Designing a minibinder against Kurthia stage III sporulation protein AH

The binder covers a largely acidic surface of stage III sporulation protein AH from Kurthia, made up of several loops and a neighbouring patch of strands. It is 94 residues long and meets this surface with its second and fourth helices. Every verdict on binding here is computed from a predicted structure, and nothing is measured.

Target sequence: MEFELHNDVTGDAYQSFIEAACKKSAKFHLVIRKEVAVAQSAKAILKKLEPSLIQKVEKSEWASTILDGETAYVYYYHTDDAAKKVLQQAVSSLYAWQQPNFPEDLSFFRDNGADWLATSSREQNCHLTLEPQEAKELLDKVATLQFD

Starting binder, the first reference: GLKDIKTLEEFLEWAEKLDLTEVFTAIDRRIDRVLREKGLSDEGIKELAKLYVFFQAIPTAGNPLGKRAERRLRGLKRLNPEKFEKAIEEFKSQ

Predicted structure:
């Protein structure tokens, strides 16, 4: 079942949300779009995440987005404790994952490859794919979280 | 291509000759192009509203790519609903 968040997840709620996402997911991605600048802060995040890197793929499609005629770099990472810490320390909100200051579109995937979370940060939109009981549990764990 | 299609009738004729996966992929790519070139300017919203009307005219039938396009368009509409609805009405009246 799909659930949408209309409000950004910020502050302590963001911390709790990342905790829950990493517990439920096997991996996440971040994206570097070639047409947008990459600031030093974004490069530093990619460097901090290197120990958790599964693969870097050049493609035109990721969880939330299909590009027209171009490719981006999609970085996949394990949801290990080191990566979780970086995600929690780098930014304080879900939609802050945008270039130039940070990589784009934090998204999480289950062990079987299914979406847990797909985001488009610049479009201020995301969806969660959860069983109804999981959705209730997430609302209980993450203060101020509201579904549409 | 989809960028050159101006009317719902043209869209339906074009889409009829394609598999739904191809149609939804084209809509997603067009959304990306519009956002990159125009953002959420008045012109960008007019283009997105047109894509919204095109999307609403085809069956999604639980297609995962159709759901993604739907979520993007609905989310974009939500960012400026009054301008978006006005643009939809304007397009339909032509």
């Amino acid at each position: 079942m799909e659930f949408e968040l209309h409000n950004d997840v910020t502050g302590d709620a963001y911390q709790s949300f990342i905790e829950a996402a990493c517990k439920k997911s096997a991996k996440f991605h971040l994206v570097i779009r070639k047409e947008v600048a990459v600031a030093q802060s974004a490069k530093a995040i990619l460097k901090k995440l290197e120990p958790s890197l599964i693969q870097k793929v050049e493609k035109s499609e990721w969880a939330s987005t299909i590009l027209d005629g171009e490719t981006a770099y999609v970085y996949y990472y394990h949801t290990d404790d080191a990566a979780k810490k970086v995600l929690q320390q780098a930014v304080s909100s879900l939609y802050a994952w945008q270039q130039p200051n940070f990589p784009e579109d934090l998204s999480f995937f289950r062990d079987n490859g299914a979406d847990w979370l797909a985001t488009s940060s610049r479009e201020q939109n995301c969806h969660l794919t959860l069983e109804p009981q999981e959705a209730k549990e997430l609302l209980d764990k993450v203060a101020t979280l509201q579904f549409d | 291509g989809l960028k050159d299609i101006k009317t719902l009738e043209e869209f339906l004729e074009w889409a009829e000759k394609l598999d739904l996966t191809e149609v939804f992929t084209a809509i997603d790519r067009r959304i990306d192009r519009v956002l990159r070139e125009k953002g959420l300017s008045d012109e960008g919203i007019k283009e997105l509203a047109k894509l919204y009307v095109f999307f609403q005219a085809i069956p999604t039938a639980g297609n995962p790519l159709g759901k993604r396009a739907e979520r993007r368009l609905r989310g974009l509409k939500r960012l400026n609903p009054e301008k978006f609805e006005k643009a939809i009405e304007e397009f339909k009246s032509q």

1. Asp28Met is predicted to boost binding and becomes the reference. Both side chains rest against target Ile66 from helix 2, but methionine probably suits that nonpolar neighbour better than a carboxylate does. Binder Arg29 and Arg68 leave Ile66, and Arg68 gains a hydrogen bond to the backbone of target Ala63.

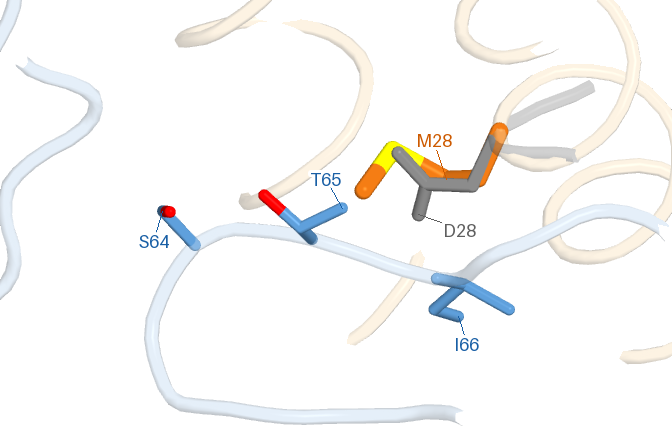
Asp28Met, with the old side chain in gray, the new one in orange, and target Ser64, Thr65 and Ile66 in blue. Here and below, any dashes link polar atoms that lie close in one sampled model; the discussion ignores those that don't recur across predictions.

2. Arg36Lys leaves predicted binding about the same, so the reference stays. On helix 2, arginine forms salt bridges with target Glu35 and Glu70 while lying near the like charge of target Arg33. Lysine has the same awkward neighbour and keeps only the Glu70 bridge, suggesting that the Glu35 bridge is dispensable.

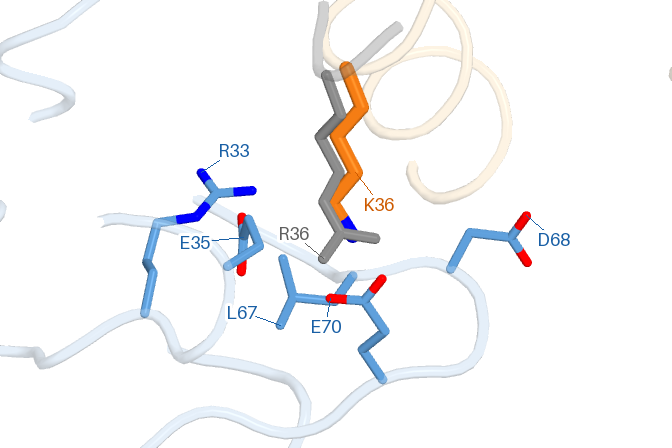
Arg36Lys beside target Arg33, Glu35 and Glu70.

3. Arg29Val is predicted to weaken binding and is dropped. Valine keeps arginine's contact with target Asp68 and adds Ile66. However, its helix 2 neighbours Asp32 and Arg33 lose their hydrogen bonds to the Asp68 backbone, and Asp32 leaves target Leu67. A short, branched side chain may seat the helix less well against this loop.

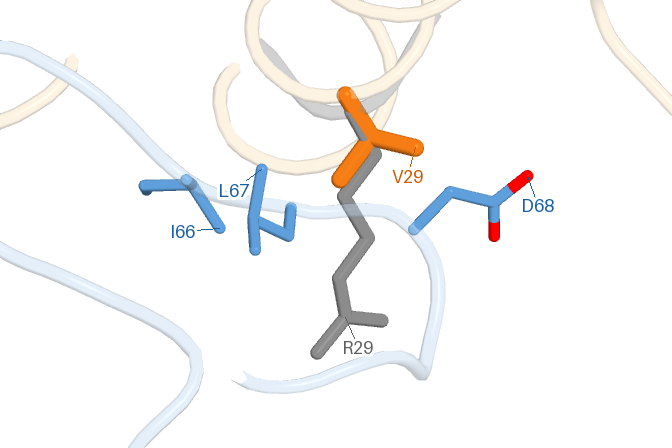
Arg29Val with target Ile66, Leu67 and Asp68.

4. With Arg74Lys, predicted binding hardly moves, and arginine is retained. The helix 4 salt bridge to target Glu4 disappears, and lysine finds no lasting partner. That bridge seems to add little, perhaps because binder Arg78 also pairs with Glu4.

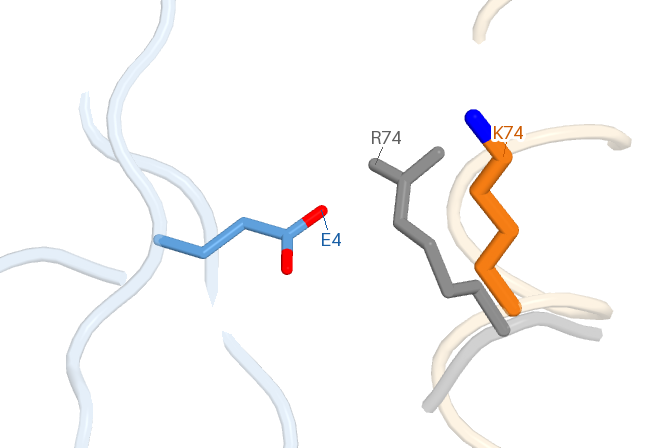
Arg74Lys and target Glu4.

5. Arg29Lys makes no clear difference to predicted binding and is not kept. Lysine touches target Ile66 as well as Asp68. Binder Asp32 again loses its hydrogen bond to the target backbone, so that loss alone cannot explain the valine result. A long, positive side chain may be what suits this position.

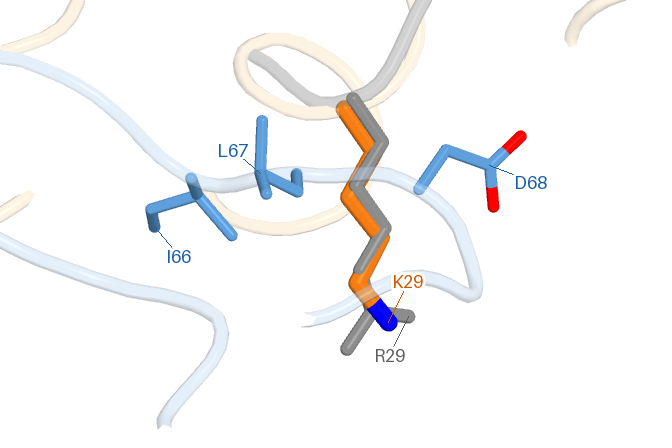
Arg29Lys next to target Ile66, Leu67 and Asp68.

6. Arg71Asn is predicted to strengthen binding, giving a new reference. This helix 4 position trades a salt bridge with target Glu2 for a hydrogen bond, while keeping its backbone hydrogen bond to target Asn125 and its contact with His127. Binder Arg68 gains a bridge to target Asp115, although bridges to target Glu35 and Asp148 are lost. The compact amide may fit the strands better, but the contacts offer no clear cause.

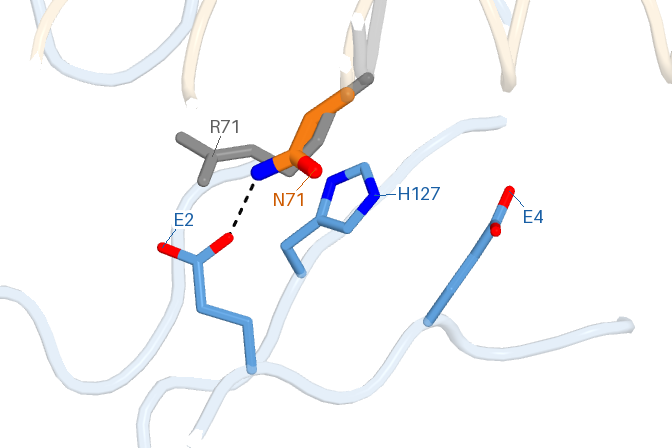
Arg71Asn facing target Glu2, Glu4 and His127.

7. Leu79Arg is predicted to bind much like the reference, which stands. Leucine, on helix 4, lies against target Glu123 and Gln124, whereas arginine keeps only Gln124. The added charge forms no salt bridge despite the nearby glutamate.

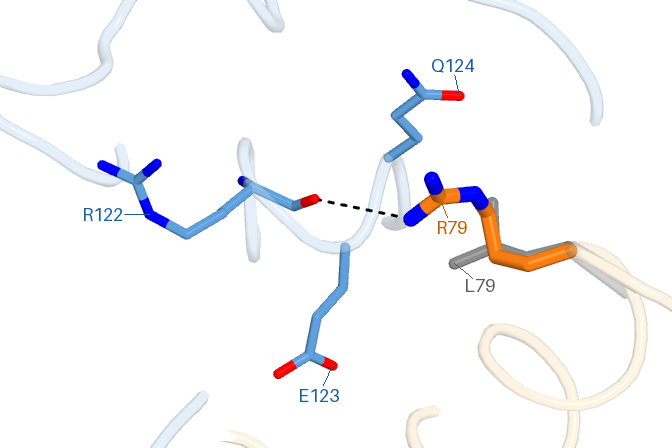
Leu79Arg near target Arg122, Glu123 and Gln124.

8. Asp32Val/Leu76Glu is predicted to diminish binding sharply and is discarded. The variant cannot be placed reliably on the target, so its contacts are unknown. In the reference, Asp32 pairs with target Arg33, touches Leu67 and bonds to the Asp68 backbone, while Leu76 rests on target Glu123. Removing those polar links or putting an acid beside Glu123 could each be costly, and this variant cannot separate them.

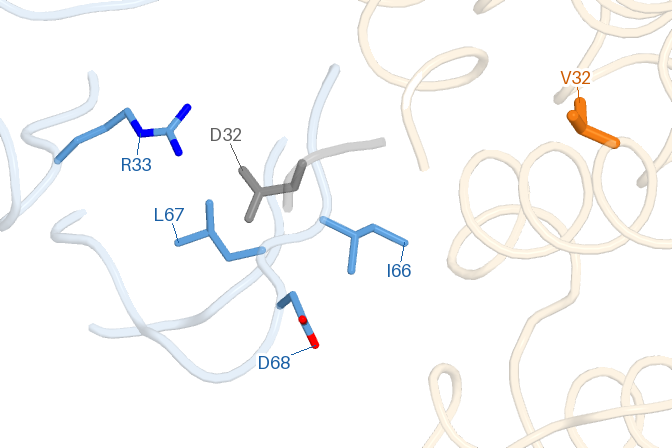
Asp32Val laid onto the earlier design's pose, with target Arg33, Leu67 and Asp68.

9. Leu76Tyr/Leu79His weakens predicted binding, so both leucines stay. Tyrosine still meets target Glu123, and histidine adds hydrogen bonds to the backbone of target Glu123 and Gln124. Meanwhile, the backbone bond from binder Asn71 shifts from target Asn125 to His127. The rings may nudge helix 4 out of place, though neither can be blamed individually.

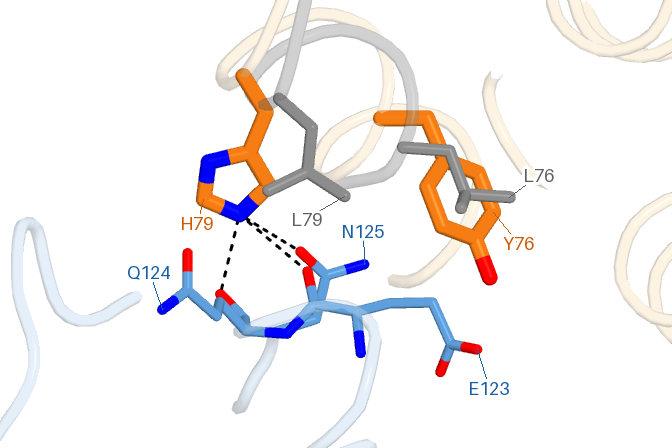
Leu76Tyr/Leu79His alongside target Glu123, Gln124 and Asn125.

10. Arg68Met has little effect on predicted binding, and the reference is unchanged. This helix 4 position gives up a hydrogen bond to the target Ala63 backbone and a salt bridge with Asp115, and methionine settles against target Ser64 and Ile66. Binder Leu65 loses touch with Ile66. The gains and losses plausibly cancel.

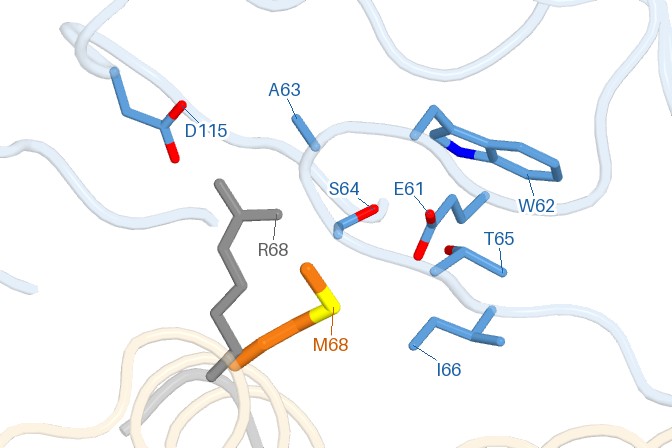
Arg68Met among target Ala63, Ser64, Ile66 and Asp115.

11. Leu65Arg/Arg68Met is predicted to boost binding, and both mutations are carried forward. Binder Arg65 preserves leucine's contact with target Ile66 and adds a salt bridge to Glu61, while Met68 lies along target Ser64, Thr65 and Ile66. Since Arg68Met alone is neutral, the gain points to Arg65 and its new charge pair, although it may depend on having methionine nearby.

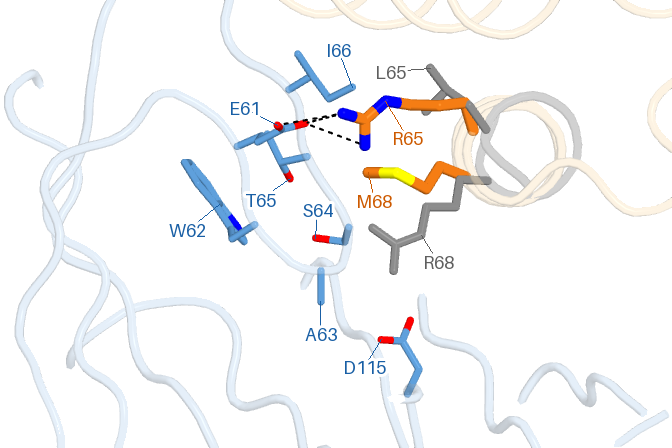
Leu65Arg/Arg68Met with target Glu61, Ser64, Thr65 and Ile66.

12. Arg29Val/Arg72Asn is predicted to diminish binding and is set aside. On helix 4, asparagine replaces a salt bridge to target Glu123 with a hydrogen bond to the target Ser64 backbone. Valine again adds target Ile66 as binder Asp32 loses its hold on Leu67 and Asp68. This resembles Arg29Val alone, so the cost of Arg72Asn, if any, is unclear.

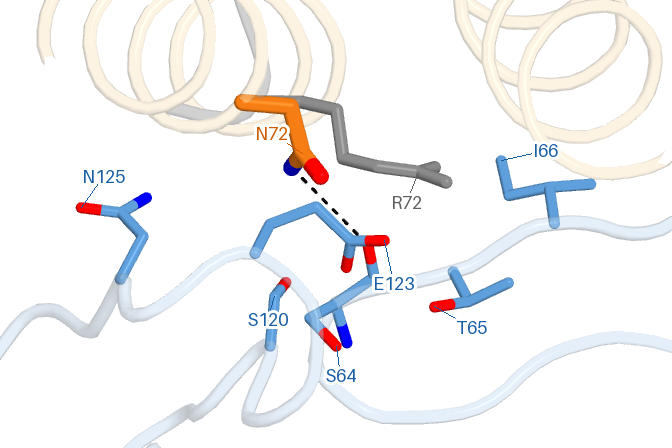
Arg72Asn near target Ser64, Glu123 and Asn125.

13. For Arg29Lys/Leu35Met, predicted binding holds level, and neither mutation is adopted. Lysine once more adds target Ile66 to the Asp68 contact. Binder position 35, on helix 2, only grazes target Glu123 with either side chain, which probably leaves it little influence.

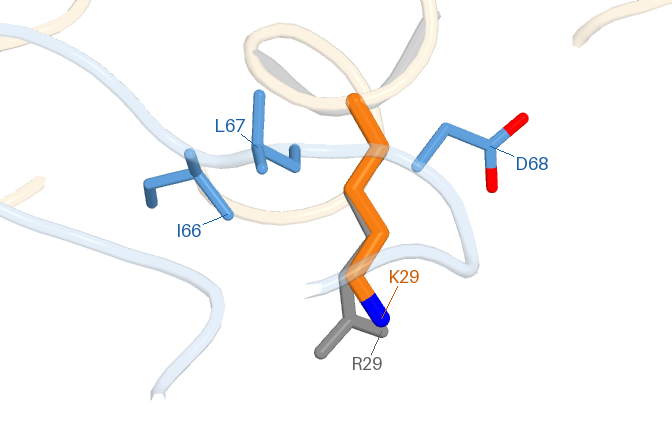
Arg29Lys beside target Ile66, Leu67 and Asp68.

14. Met28Ala is predicted to weaken binding greatly, so methionine remains. Methionine spans target Thr65 and Ile66, but alanine reaches only Ile66. Binder Met68 also loses Thr65, and Arg72 sits less snugly against target Glu123. Together with Asp28Met, this suggests that the site needs nonpolar bulk, and that simply lacking a negative charge is not enough.

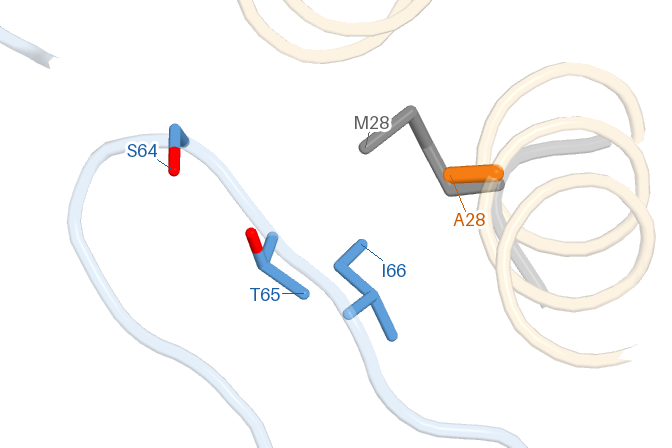
Met28Ala opposite target Ser64, Thr65 and Ile66.

15. Asp32Phe diminishes predicted binding by a wide margin and is rejected. The ring touches target Leu67, Asp68 and Glu70, but cannot reproduce the salt bridge to target Arg33 or the hydrogen bond to the Asp68 backbone. Binder Arg36 also loses its bridge to target Glu35. Extra contact area appears to be a poor substitute for a small, well-placed acid.

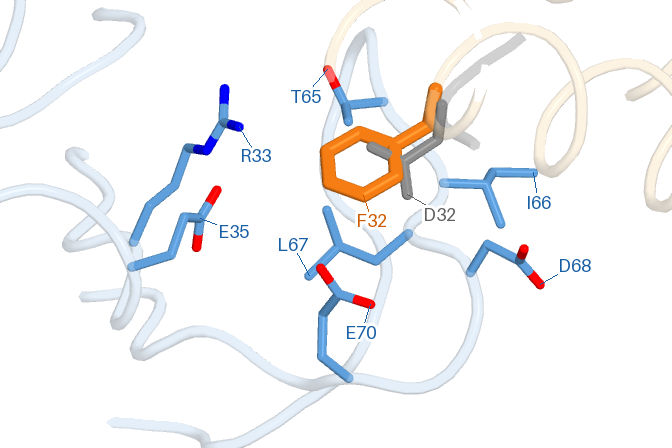
Asp32Phe among target Arg33, Leu67, Asp68 and Glu70.

16. Gly75Ala leaves predicted binding essentially unchanged, and glycine stays. From helix 4, glycine only skims target Glu4, Glu123 and Asn125. The added methyl group meets Asn125, but binder Asn71 loses its backbone hydrogen bond to that residue, possibly an even trade.

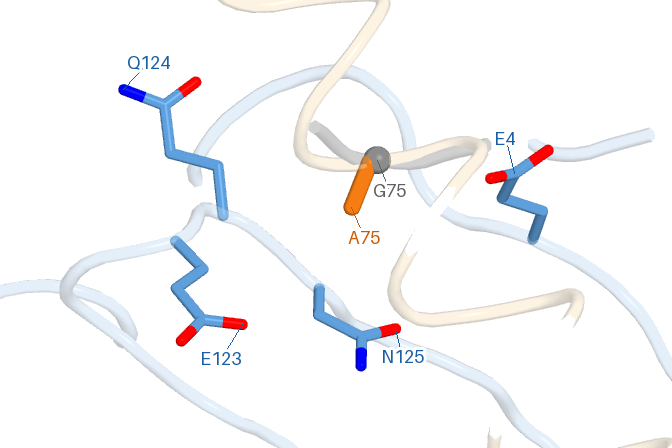
Gly75Ala with target Glu4, Glu123 and Asn125.

17. Phe55Val/Pro59Met is predicted to have no appreciable effect on binding and is not taken forward. Binder position 55 lies in helix 3 and position 59 in a loop. Neither engages the target consistently before or after mutation, which fits the result.

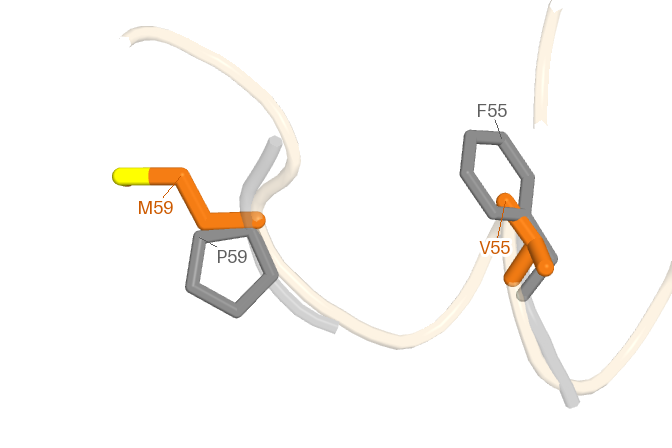
Phe55Val/Pro59Met, with no target residue close enough to be drawn.

The best design overall is variant 11, which carries Asp28Met/Leu65Arg/Arg68Met/Arg71Asn. It is predicted to bind far better than the starting design, and its interface is modelled with confidence.

Final binder: GLKDIKTLEEFLEWAEKLDLTEVFTAIMRRIDRVLREKGLSDEGIKELAKLYVFFQAIPTAGNPRGKMAENRLRGLKRLNPEKFEKAIEEFKSQ

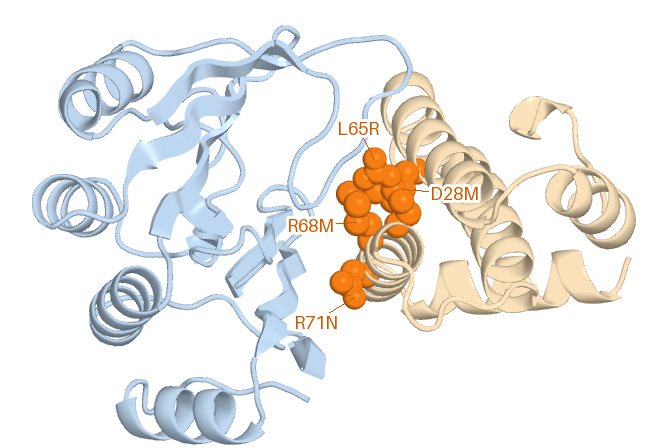
The whole final complex, with the target in pale blue, the binder in pale orange and the side chains that differ from the start as orange spheres.

The predictions favor a binder that holds the target loop from Glu61 to Glu70 with both nonpolar and charged side chains. The clearest requirements are on helix 2: a long nonpolar residue at binder position 28, covering target Thr65 and Ile66, and aspartate at 32, pairing with target Arg33. Binder position 29 accepts arginine or lysine, while binder Arg33 and a positive residue at 36 meet target Asp68 and Glu70.

On helix 4, the predictions favor arginine at 65 reaching target Glu61, accompanied by methionine at 68, and a compact asparagine at 71 against the strands. Binder Arg72, Leu76 and Leu79 gather around target Glu123, and Arg74 and Arg78 pair with target Glu4, although positions 74 and 79 tolerate some change.

The mutations to avoid are those that shrink binder position 28 to alanine, put valine at 29 or replace Asp32 with a hydrophobic residue. Replacing Leu76 also deserves caution, though that evidence comes only from double mutations. Added contacts alone do not ensure stronger predicted binding, especially when they displace existing polar links.